# Nanobody edits against a Roadblock/LAMTOR2 domain-containing protein

The target is a Roadblock/LAMTOR2 domain-containing protein.

Target sequence: MEYERTNILDRIFSMSSAVRYAAIYRNGELTSRQRDNVGGASSSESDKYEELFVNPALLTLIRQRGNLDCGGAHSLVVRYGNFYQLVVDLPGGHVSVCFELGSNPLDYADAVRAIFDED

Starting nanobody, numbered sequentially along the chain: QVQLVESGGGSVQAGGSLRLSCAASGQTFEIVTAGWFRQAPGKEREGVAALEADRGNTYYADSVKGRFTVSLDNAKNTVYLQMNSLKPEDTALYYCAAIVLLLSGGLIIGIEEYWGQGTQVTVSA

All structures and effects here are computed rather than measured, with each outcome drawn from a comparison of predicted interfaces.

## 1. Mutant V32A

The binder with V32A, an edit in CDR1, is predicted to outbind the starting design. Val32 lies against Ala57 and Thr60 on a target helix, whereas the smaller alanine touches only Ala57.

The gains appear in neighbouring binder residues. Thr33 now hydrogen-bonds to the backbone of target Phe53 and rests against Ala57, and binder Glu30 forms a hydrogen bond with target Gln64. Binder Arg55 and Ala97 give up their packing against target Gly93 and Phe53, respectively. Trimming the side chain probably lets CDR1 settle more closely on the helix. V32A is carried forward as the current lead.

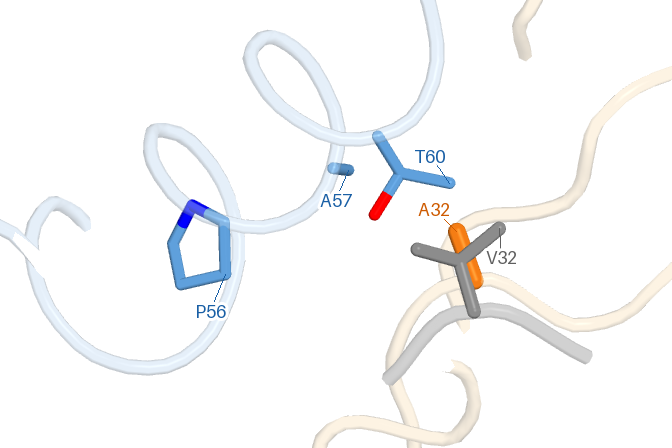
The V32A site, with the old side chain in gray, the new one in orange, and target Pro56, Ala57 and Thr60 in blue. The close-ups each come from a single predicted structure, whose polar contacts are dashed; only those that persist from model to model count as bonds in the text.

## 2. Mutant Y59I

With Y59I, the predicted affinity of the binder for the target falls sharply. In the current lead, Tyr59 of CDR2 lies across target Tyr25, Leu30, Lys48 and Leu52, a patch where strands meet a helix. Isoleucine trades Lys48 for target Gly28 and Glu29. Binder Asn57 also loses its hydrogen bond to the backbone of target Gly28, although binder Ala97 returns to target Phe53.

Isoleucine still touches much of the patch, so the likely problem is shape: a short, branched side chain cannot supply the broad face of a ring. Tyr59 stays.

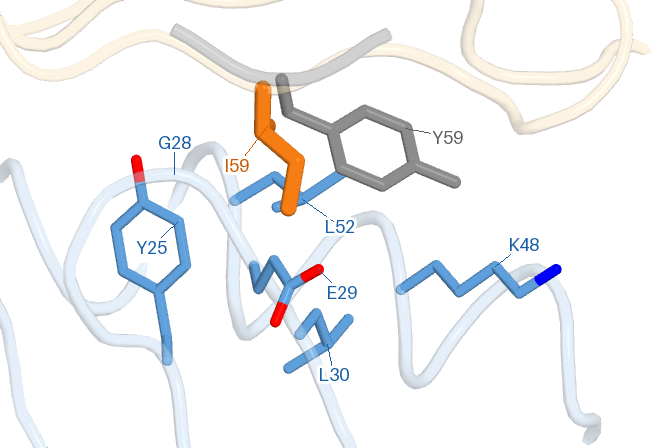
The Y59I site with target Tyr25, Gly28, Glu29, Leu30, Lys48 and Leu52.

## 3. Mutant T33M

When T33M is introduced in CDR1, the modelled complex is much weaker than that of the current lead. Methionine covers the same target residues as threonine (Phe53, Pro56 and Ala57), but the hydrogen bond to the Phe53 backbone disappears. CDR2 loosens too, as binder Ala50, Glu52 and Asn57 come away from target Leu52, Pro56 and Tyr25, respectively. Binder Ala97 gains contact with target Phe53.

Methionine has no hydroxyl to donate a hydrogen bond, and its length may prop the neighbouring loop off the target. The edit is dropped.

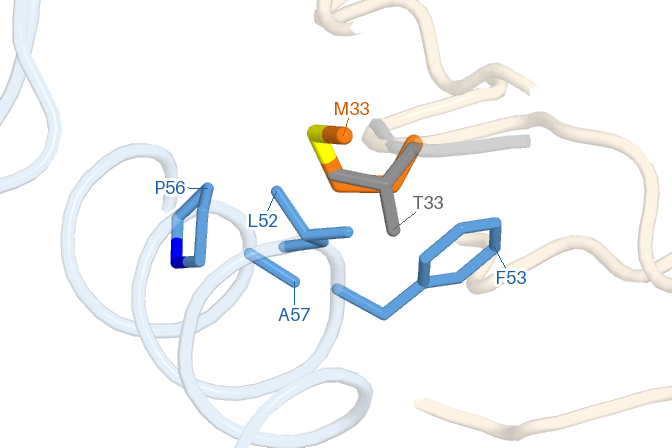
The T33M site with target Leu52, Phe53, Pro56 and Ala57.

## 4. Mutant T33Y

After T33Y, the binder is expected to show a large loss in affinity relative to the current lead. The mutant cannot be placed reliably on the target, so there are no new contacts to interpret. Thr33 sits close enough to the target helix to bond with its backbone, and a plausible reading is that a bulky ring has no room there. Tyrosine does carry a hydroxyl, but much farther from the main chain. Thr33 is retained.

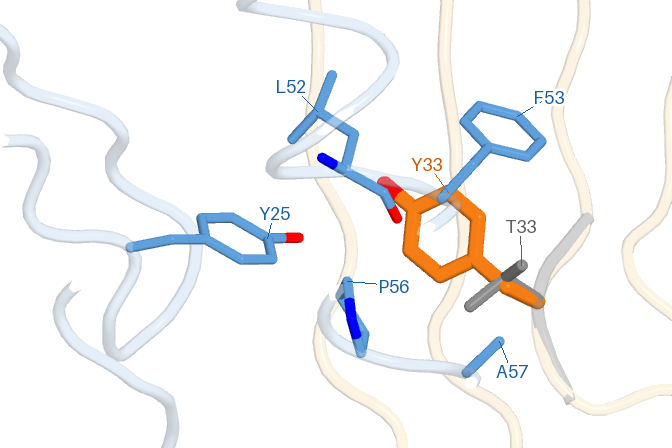
T33Y laid onto the earlier design's pose, with target Tyr25, Leu52, Phe53, Pro56 and Ala57.

## 5. Mutant L101A

The binder with L101A is predicted to underperform the current lead by a wide margin. Leu101, in CDR3, only grazes target Thr60, Leu61 and Gln64. Alanine makes no lasting contact with the target, and binder Ile111 loses its packing against target Ala57.

Such light contacts do not readily explain so large an effect. Leucine may help hold CDR3 in the shape that presents its other hydrophobic residues to the helix. The edit is not kept.

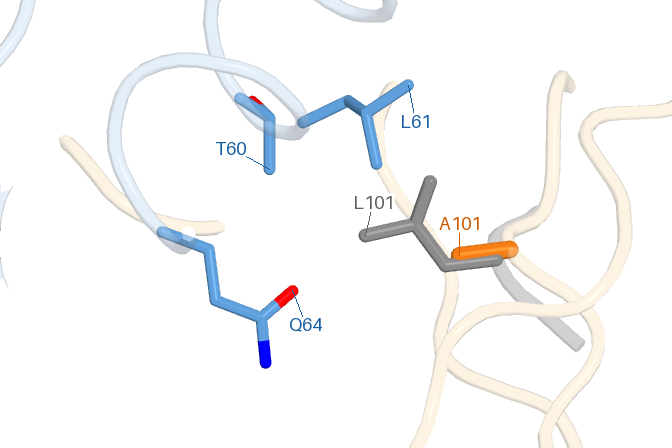
The L101A site with target Thr60, Leu61 and Gln64.

## 6. Mutant L101Q

With L101Q, the computed affinity falls below that of the current lead. Where leucine brushes the helix, glutamine forms a hydrogen bond to target Gln64. However, binder Glu30 loses its own bond to Gln64, binder Asn57 loses its bond to the target Gly28 backbone, and binder Ile111 again leaves target Ala57.

The penalty is smaller than with alanine, which suggests that glutamine replaces some of leucine's bulk but lacks the hydrophobic character that suits this position. Leu101 stays.

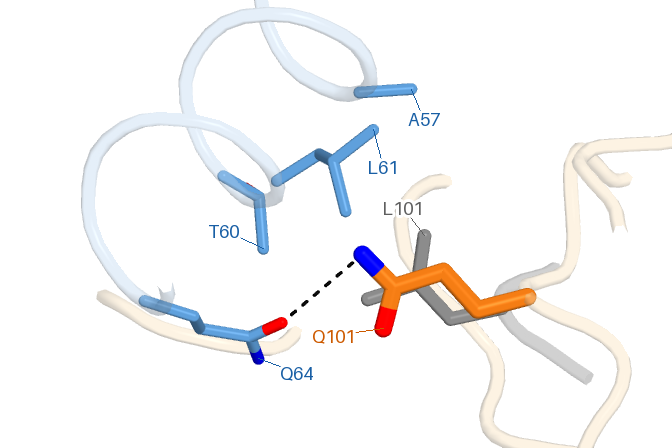
The L101Q site with target Ala57, Thr60, Leu61 and Gln64.

## 7. Mutant I99Q

When I99Q is introduced, the complex is predicted to be weaker than that of the current lead. Ile99 of CDR3 sits on a nonpolar patch formed by target Phe53, Val54 and Ala57. Glutamine keeps Phe53 and Ala57, lets go of Val54 and adds a hydrogen bond to target Tyr49.

Burying an amide means stripping water from it, and the new bond probably does not repay both that cost and the lost packing. The current lead keeps Ile99.

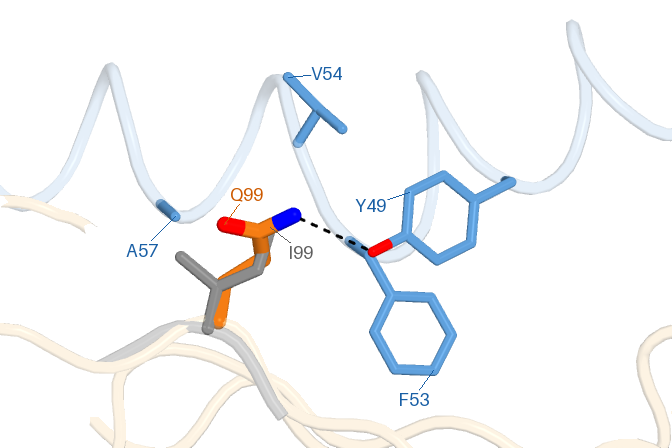
The I99Q site with target Tyr49, Phe53, Val54 and Ala57.

## 8. Mutant A97G

After A97G, the binder is expected to show roughly the same affinity as the current lead. Ala97, at the base of CDR3, makes only glancing contact with target Phe53, and glycine does likewise. The methyl group seems to add little to the interface. With no clear gain, the edit is not carried forward.

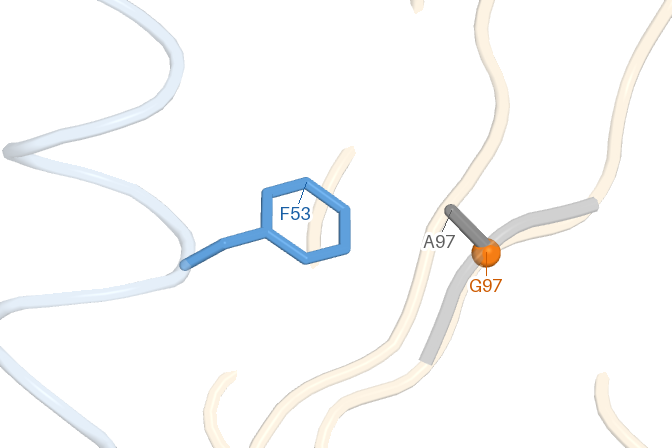
The A97G site with target Phe53.

## 9. Mutant Y59F

The binder with Y59F about matches the current lead in predicted affinity. Without the hydroxyl, the side chain no longer reaches target Tyr25, but its ring still lies against Leu30, Lys48 and Leu52. Set beside Y59I, this suggests that the aromatic ring does the useful work and the hydroxyl is dispensable. Tyr59 remains in place.

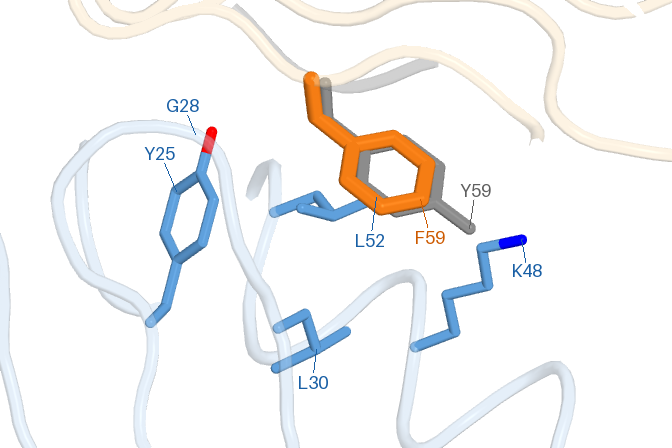
The Y59F site with target Tyr25, Gly28, Leu30, Lys48 and Leu52.

## 10. Mutant A32Y

With A32Y, the modelled affinity falls far below that of the current lead. Ala32 rests against target Ala57, while the tyrosine mutant yields no trustworthy binding arrangement from which to read contacts. Since even valine fares worse than alanine here, the ring is probably too large to fit between CDR1 and the helix. Ala32 stays.

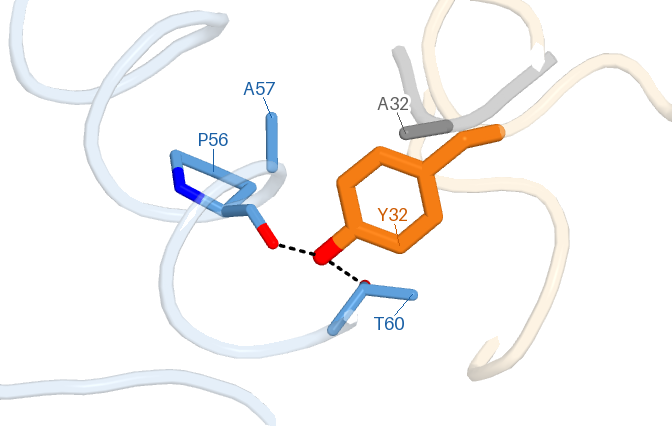
The A32Y site with target Pro56, Ala57 and Thr60.

## 11. Mutant A32K

When A32K is introduced, the predicted complex is much weaker than that of the current lead. Lysine touches target Thr60 as well as Ala57, as valine does in the starting design. The hydrogen bond from binder Glu30 to target Gln64 is lost, and binder Asn57 parts from target Tyr25 and the Gly28 backbone. A salt bridge appears between binder Lys65 and target Glu29 but evidently does not compensate.

Although flexible, lysine likely crowds this close approach, and it brings a charge next to a nonpolar surface. The edit is dropped.

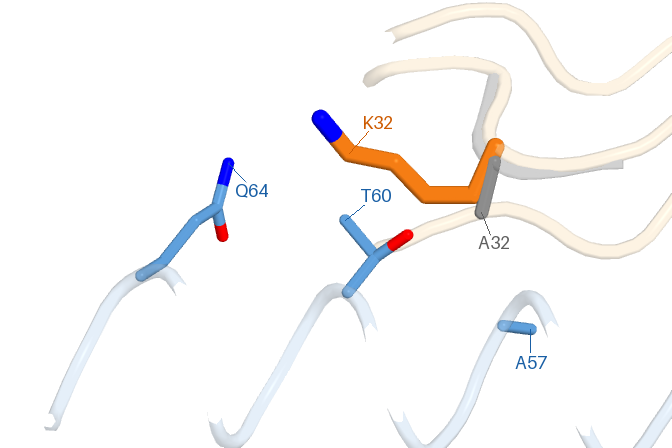
The A32K site with target Ala57, Thr60 and Gln64.

## 12. Mutant E52D

After E52D, the binder is predicted to gain affinity over the current lead. This CDR2 residue lies against target Pro56 both before and after the edit, which keeps the negative charge and shortens the side chain by a methylene group. Nearby, binder Asp54 comes into contact with target Thr60, while binder Arg55 loses a hydrogen bond to the backbone of target Gly93.

The shorter acid may let this part of CDR2 sit more snugly on the helix. V32A/E52D becomes the current lead.

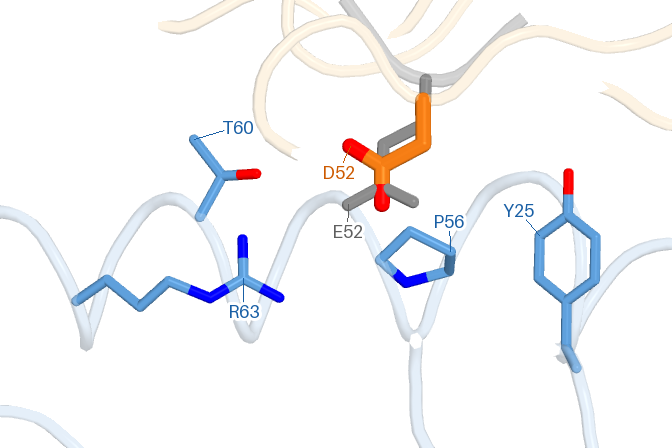
The E52D site with target Tyr25, Pro56, Thr60 and Arg63.

## 13. Mutant I111L

The binder with I111L is computed to bind about as well as the current lead. Ile111 of CDR3 leans on target Ala57, and leucine shifts that contact to the adjacent Leu58. One hydrophobic contact appears to stand in for another, so the exact branching seems to matter little. The edit is not adopted.

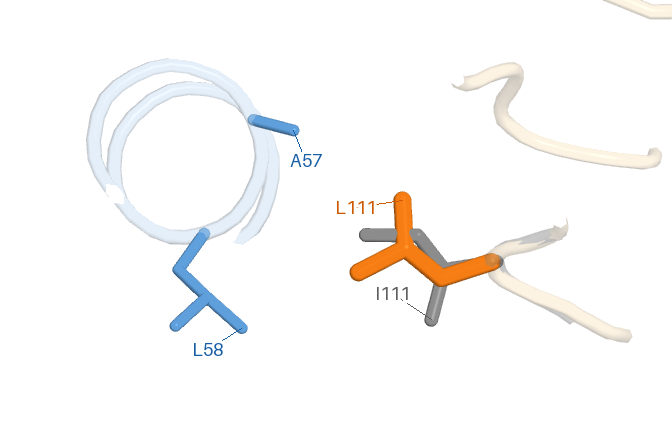
The I111L site with target Ala57 and Leu58.

## 14. Mutant A50Y

With A50Y, the predicted affinity rises above that of the current lead. Ala50 of CDR2 faces target Leu52 and Phe53, and tyrosine meets the same residues with a much larger surface. It probably fills space that alanine leaves empty.

The surroundings adjust as well. The backbone of binder Gly47 gains a hydrogen bond to target Glu45, though binder Glu46 now brings a like charge near that residue. Binder Asn57 settles against target Gly28 and loses its bond to the Asn27 backbone. Binder Phe37 and Arg55 stop packing against target Phe53 and Arg63, respectively. V32A/A50Y/E52D is now the current lead.

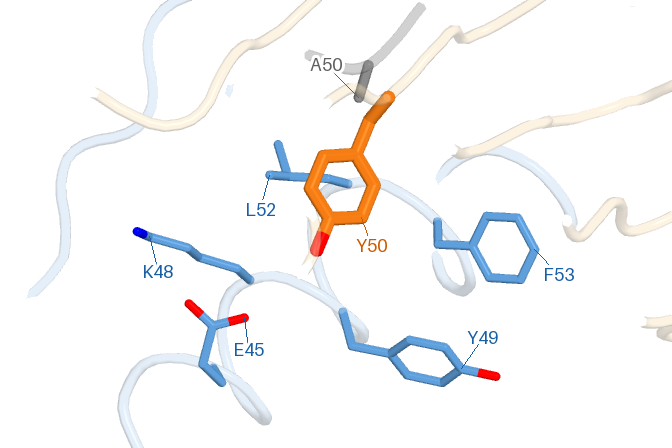
The A50Y site with target Glu45, Lys48, Tyr49, Leu52 and Phe53.

## 15. Mutant T33Q

When T33Q is introduced, the modelled complex is far weaker than that of the current lead. Glutamine still contacts target Phe53, Pro56 and Ala57, but it bonds to the backbone of Ala57 instead of Phe53. Binder Ala32 and Asp52 lose their packing against target Ala57 and Pro56, respectively, and binder Asn57 loses its bond to target Gly28.

New contacts form from binder Glu44, Gly47 and Asp54 to target Glu45, Lys48 and Thr60, in that order, without making up the difference. As with methionine and tyrosine, the side chain seems too large for the space that threonine occupies. The edit is dropped.

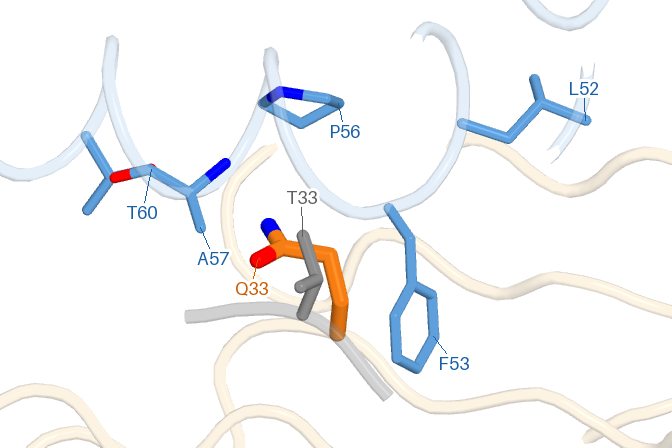
The T33Q site with target Leu52, Phe53, Pro56, Ala57 and Thr60.

## The resulting design

The best design overall is V32A/A50Y/E52D. It is predicted to bind far more strongly than the starting nanobody, and its interface is modelled with confidence.

Final sequence: QVQLVESGGGSVQAGGSLRLSCAASGQTFEIATAGWFRQAPGKEREGVAYLDADRGNTYYADSVKGRFTVSLDNAKNTVYLQMNSLKPEDTALYYCAAIVLLLSGGLIIGIEEYWGQGTQVTVSA

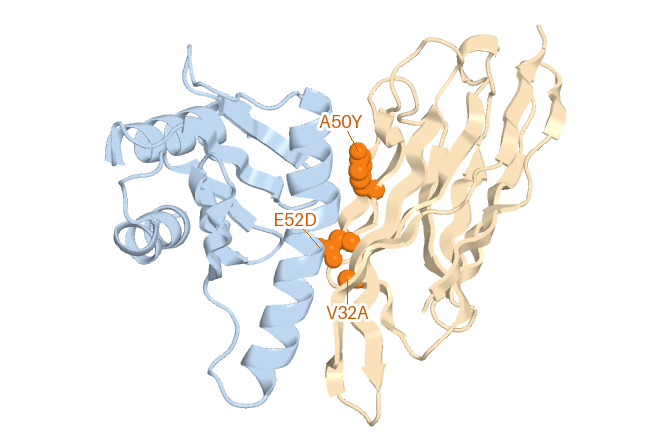
The whole final complex, with the target in pale blue, the binder in pale orange and the V32A/A50Y/E52D side chains as orange spheres.

## What this target wants from a binder

The predictions favor a close fit along the target's largely nonpolar helical surface from Tyr49 to Gln64, especially around Leu52, Phe53, Pro56 and Ala57. Opposite Pro56 and Ala57, they favor short binder side chains: alanine at 32, aspartate at 52, and threonine at 33, with its hydrogen bond to the target backbone. Around target Leu52 they favor rings, with tyrosine at binder position 50 and either tyrosine or phenylalanine at 59. In CDR3 they favor aliphatic bulk: isoleucine at 99, leucine at 101 and either of these at 111.

Polar contacts border this core in the final model. Binder Asp54 and Arg55 form salt bridges with target Arg63 and Asp89, binder Glu30 and Glu113 hydrogen-bond to target Gln64 and Tyr49, and binder Asn57 bonds to the backbone of target loops. None of these positions is edited here, so their individual contributions are untested.

The predictions argue against enlarging binder positions 32 or 33, replacing the ring at 59 with a branched side chain, and shrinking Leu101 because its contacts look slight. They also disfavor trading fit for a new hydrogen bond: glutamine finds a partner on the target from binder positions 33, 99 and 101, yet lowers the predicted affinity each time.